Editing an antibody Fv against a phage protein

The target is a phage protein, or possibly one domain of it: MKKNYRTAYNQLKKLGVTVYEDDDGFRISGEDNYPEVWADYYCEFGGTVLDDFGVNHKINDILEKQGLFAEWENTGVLGVAEL

The starting binder is an antibody Fv, with heavy and light variable domains: VH: QVQLQESGPGLVKPSETLSLTCTVSGGSSDISYKIWGWIRQPPGKGLEWIGSILGGEITYYNPSLKSRVTISVDTSKNQFSLKMNSMTAADTAVYYCARLHKMYSSSGSGGLNLLAAYWGQGTLVTVSS VL: QSALTQPPSVSGAPGQRVAISCTGSSANIGAGNYVHWYQQLPRTAPKLLIYGDDKRASGVPDRFSGSQSGTSASLVITGLQPEDEADYFCQSYDSSLNAQVFGTGTKVTVL

Binder residues carry the prefix H: or L: for the heavy or light chain, and target residues have no prefix. Numbering runs sequentially along each chain and follows no antibody scheme. Every structure and binding outcome here is computed, not measured.

The site spans helical residues N60, D61 and E64 to Q66, strand residues F69 to N74, and loop residues including Y41, D51, D52, F53, G67 and L83. It mixes acidic side chains with hydrophobic ones. In the starting model, H:K34 and H:R99 form salt bridges with E71, H:Y33 lies against Y41 and W72, and H:I35 meets F53. The third heavy-chain loop, CDR-H3, reaches from D51 to L83, while the light chain sits by G67 and L83.

Each variant is built on the best design so far, called the reference, and compared with it. The starting design is the first reference.

True or false: H:H101R would boost the binder's affinity for the target? False; predicted affinity drops sharply. In the reference, this CDR-H3 histidine rests against F69 and L83. With arginine, the complex has no reliable modelled pose, so there are no new contacts to read. A plausible inference is that a compact ring suits these hydrophobic neighbors better than a long, charged side chain.

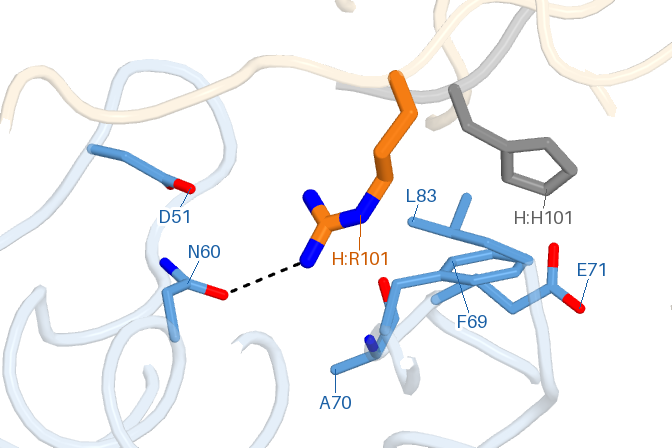
H:H101R near target residues F69, E71 and L83, with the old side chain in gray, the new one in orange and the target's residues in blue. Only one of the repeated predictions is pictured each time, with dashes for its possible hydrogen bonds; the description keeps to bonds found in a majority of the models.

Is the H:A117W variant likely to gain or lose affinity for the target? It is predicted to lose affinity. The alanine, near the end of CDR-H3, puts its methyl group against L83, and the tryptophan version cannot be placed with confidence. Tryptophan is hydrophobic too, so the likelier problem is room for its double ring.

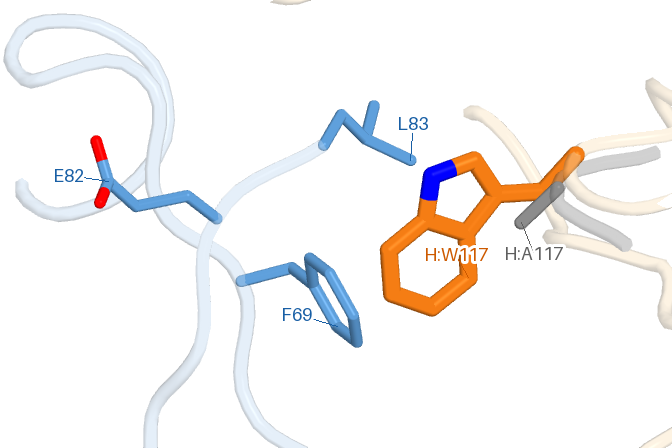
H:A117W with target residues F69, E82 and L83.

With H:G55W, does the binder become less sticky toward the target? Yes, it is predicted to be less sticky. This CDR-H2 glycine only grazes Y41, and the variant's binding pose is uncertain. Tryptophan may crowd the site, or the loop may need a backbone shape that glycine adopts more easily. The contacts cannot tell these apart.

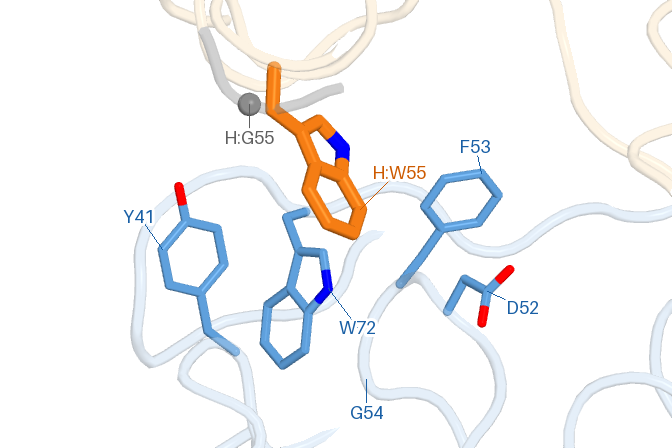
H:G55W with target residues Y41, F53 and W72.

Would H:L54H boost affinity for the target? Yes, predicted affinity goes up, and this variant becomes the reference. Both leucine and histidine lie against F53 from CDR-H2, while elsewhere H:K102 stops packing against D51. Histidine offers a flat ring to the phenylalanine and is more polar, which may suit a spot beside D52. That is conjecture, since it gains no new partner.

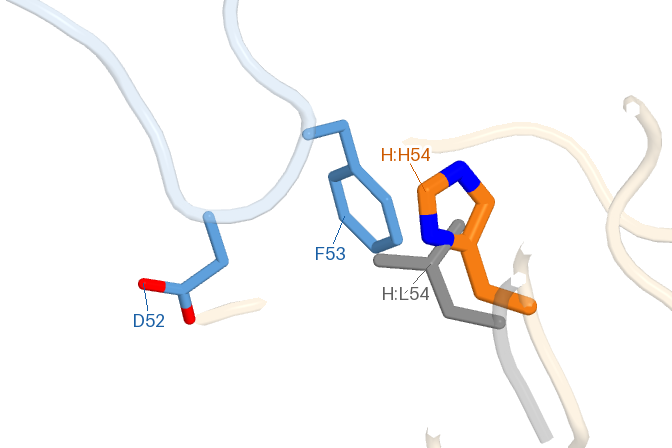
H:L54H with target residues D52 and F53.

Should we expect H:S106R to gain or lose affinity? It is predicted to gain, and the edit joins H:L54H in the reference. Serine and arginine at this CDR-H3 position both just brush D61 and K65. Elsewhere, H:Y104 gains a hydrogen bond to D51, and H:K34 loses one to the backbone of W72. Extra positive charge may help near an acidic surface, but the arginine forms no salt bridge, so the cause remains unclear.

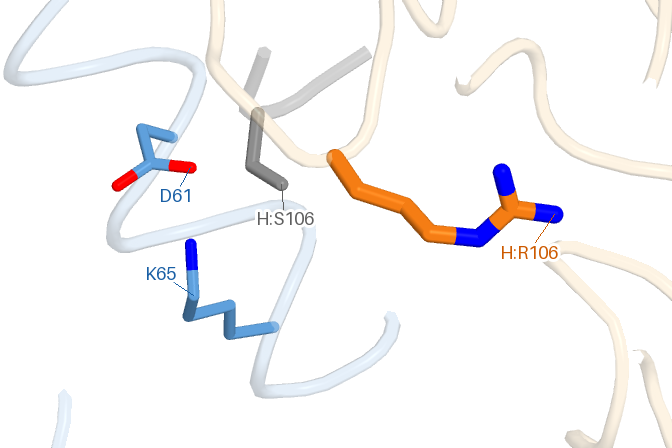
H:S106R with target residues D61 and K65.

Does L:R56K make the binder less sticky? No, it is predicted to be about equally sticky, and the reference stays. Arginine and lysine at this CDR-L2 position each make only glancing contact with L83. Trading one positive side chain for another at the rim probably changes little that the target encounters.

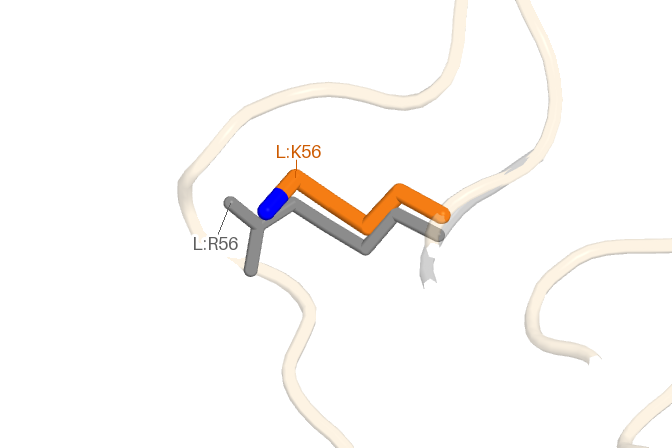
L:R56K, with no target residue near enough to be drawn.

True or false: H:K102R would raise affinity? False; predicted affinity goes down. The CDR-H3 lysine forms a salt bridge with D51 and leans on F53. Arginine keeps the F53 contact but loses the bridge, even though it has the same charge. Its broader tip may fit poorly where lysine's small amino group meets the aspartate.

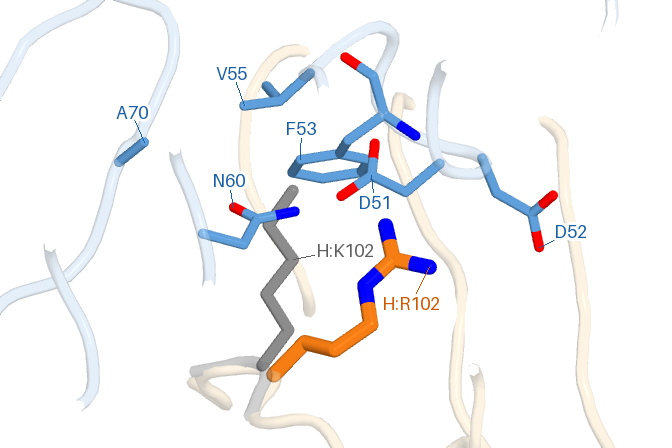
H:K102R with target residues D51, D52 and F53.

Is L:A57P likely to gain or lose affinity? The prediction is a gain, so the edit is carried forward with H:L54H + H:S106R. Alanine hardly reaches L83, whereas proline packs against it, and H:Y118 also comes into contact with that leucine. The proline ring probably supplies useful nonpolar surface, and it may also stiffen CDR-L2 beside L:S58, whose backbone hydrogen bonds to that of L83.

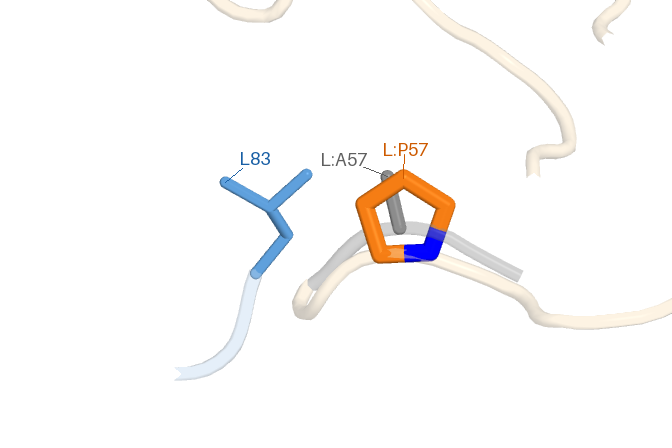
L:A57P with target residue L83.

With H:Y104E, does the binder lose stickiness? No, its predicted stickiness is about the same, and the edit is not kept. The CDR-H3 tyrosine hydrogen bonds to D51 and packs against D51 and N60. Glutamate instead hydrogen bonds to H57 and N60 and packs against both and E64, but it brings negative charge close to D51 and E64. The backbone hydrogen bond to E64 survives.

The neighbors shift as well. H:H54 gains a hydrogen bond to D52, and H:K102 gains a salt bridge to D52 and packing against D51. Meanwhile, H:Y60 loses its bond to D52, and H:Y33 lets go of E73 and N74. The gains and costs appear to cancel.

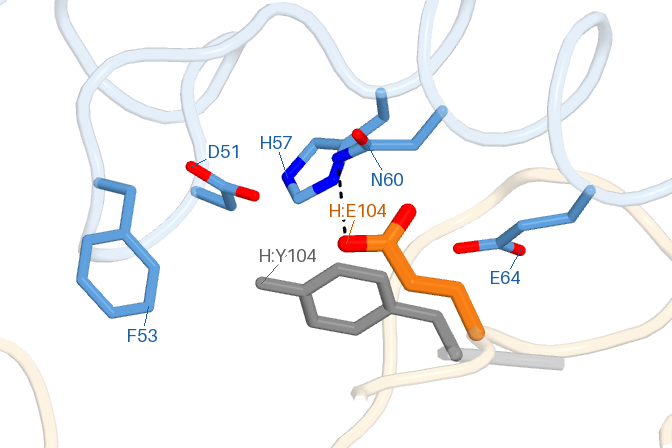
H:Y104E with target residues D51, H57, N60 and E64.

Would L:R56K boost affinity now that L:P57 sits next door? No, predicted affinity stays level, and the reference is unchanged. Either side chain still only skims L83. H:Y118 loses its contact with L83 at no evident cost, which suggests that this contact contributes little.

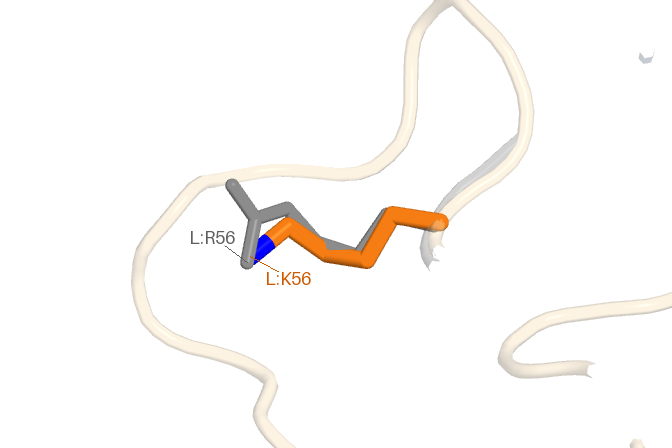
L:R56K on the reference containing L:P57, with no target residue close enough to show.

Is H:S105G likely to gain or lose affinity? Likely neither; predicted affinity holds, and serine stays. Both residues sit at the fringe of D61 and E64. Removing the hydroxyl from this part of CDR-H3 seems to take away nothing the interface relies on.

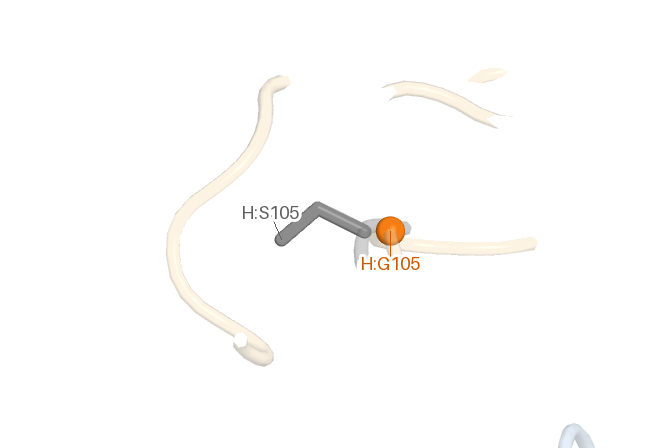
H:S105G, with no target residue within drawing range.

Does the binder become less sticky with L:Y34N? Yes, it is predicted to be far less sticky. The CDR-L1 tyrosine lies against E64, while the shorter asparagine has no lasting contact with the target. H:Y118 also leaves L83, and H:K34 regains its hydrogen bond to the backbone of W72. The missing ring is the likeliest cause, as it covers part of the target's helix and may also support the neighboring binder loops.

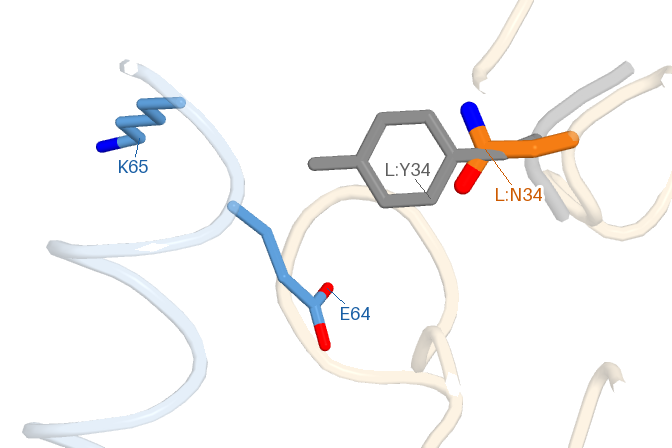
L:Y34N with target residues E64 and K65.

True or false: H:M103E would strengthen binding? False; predicted affinity falls steeply. This CDR-H3 methionine packs against both E64 and F69, and the glutamate variant yields no trustworthy pose. A carboxylate here would presumably face a like charge on one side and a hydrophobic ring on the other, while neutral, flexible methionine can accommodate both.

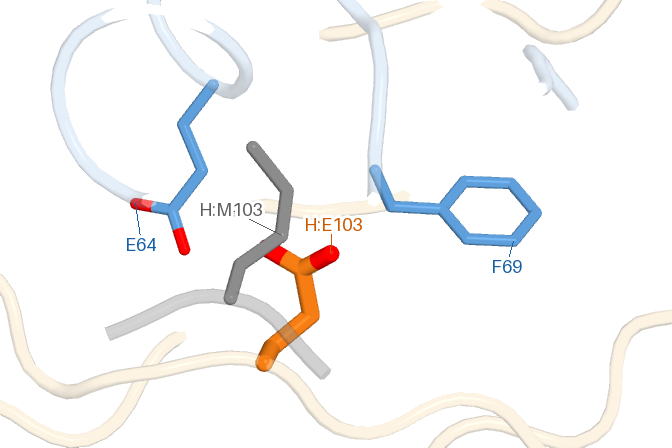
H:M103E with target residues E64 and F69.

Should L:R56G gain or lose affinity? Probably neither; the prediction is about level, and arginine is retained. Its faint touch on L83 disappears with glycine, as does the H:Y118 contact. Since arginine, lysine and glycine all fare alike, this side chain seems to add little to binding.

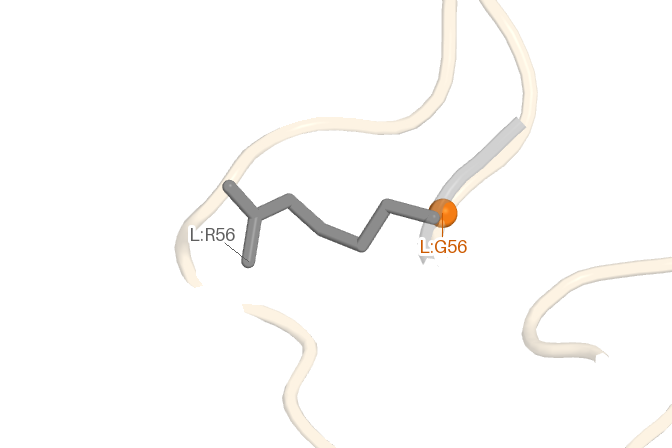
L:R56G, with no target residue near enough to appear.

With H:K102L, does the binder become less sticky? Yes, predicted stickiness falls, and the edit is dropped. Leucine still lies against F53 but cannot form the salt bridge with D51. Arginine lost the same bridge and also fared worse, so F53 packing alone appears insufficient at this position.

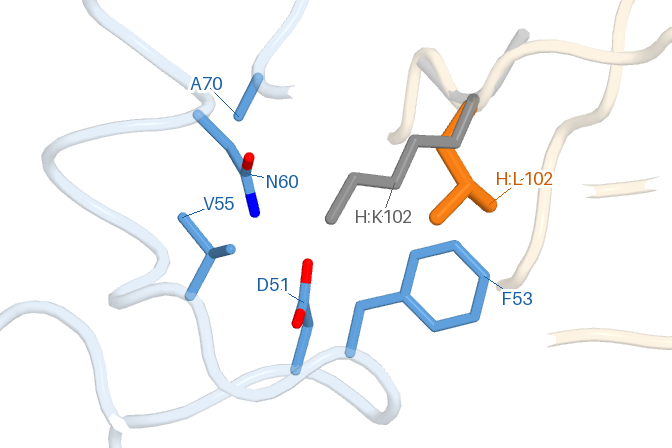
H:K102L with target residues D51 and F53.

The best design overall carries H:L54H + H:S106R + L:A57P. Its interface is modelled with confidence, and it is predicted to bind far better than the starting design.

Its sequence is: VH: QVQLQESGPGLVKPSETLSLTCTVSGGSSDISYKIWGWIRQPPGKGLEWIGSIHGGEITYYNPSLKSRVTISVDTSKNQFSLKMNSMTAADTAVYYCARLHKMYSRSGSGGLNLLAAYWGQGTLVTVSS VL: QSALTQPPSVSGAPGQRVAISCTGSSANIGAGNYVHWYQQLPRTAPKLLIYGDDKRPSGVPDRFSGSQSGTSASLVITGLQPEDEADYFCQSYDSSLNAQVFGTGTKVTVL

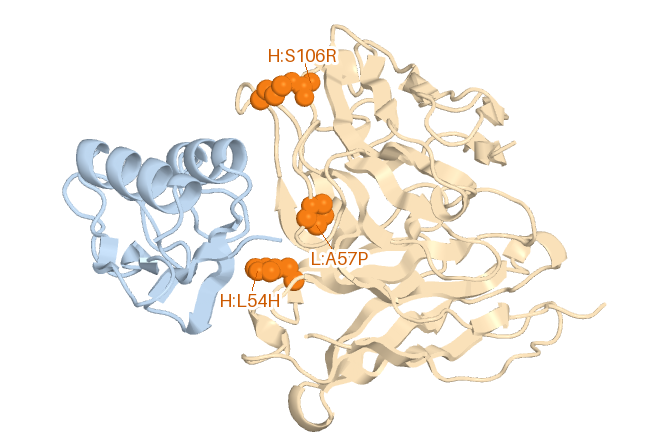
The whole final complex, with the target in pale blue, the binder in pale orange and the side chains that differ from the start as orange spheres.

For this target, the predictions favor close, uncharged packing around F69 and L83: a compact ring at H:101, a flexible nonpolar chain at H:103, a small residue at H:117 and proline at L:57. They favor tyrosine at L:34 against E64, histidine over leucine at H:54 against F53, and lysine at H:102 to pair with D51. Arginine at H:106 is preferred to serine, though the reason is uncertain. The salt bridges from H:K34 and H:R99 to E71, the packing of H:Y33 against Y41 and W72, and the light chain's hydrogen bonds to the G67 and L83 backbones are also part of the final interface, but no edit tests those residues.

The predictions tolerate the substitutions tried at L:56, H:104 and H:105. They argue against arginine at H:101 or glutamate at H:103 beside F69, tryptophan at H:55 or H:117, shrinking L:Y34 to asparagine, and replacements at H:102 that give up the salt bridge to D51, even when the positive charge is kept.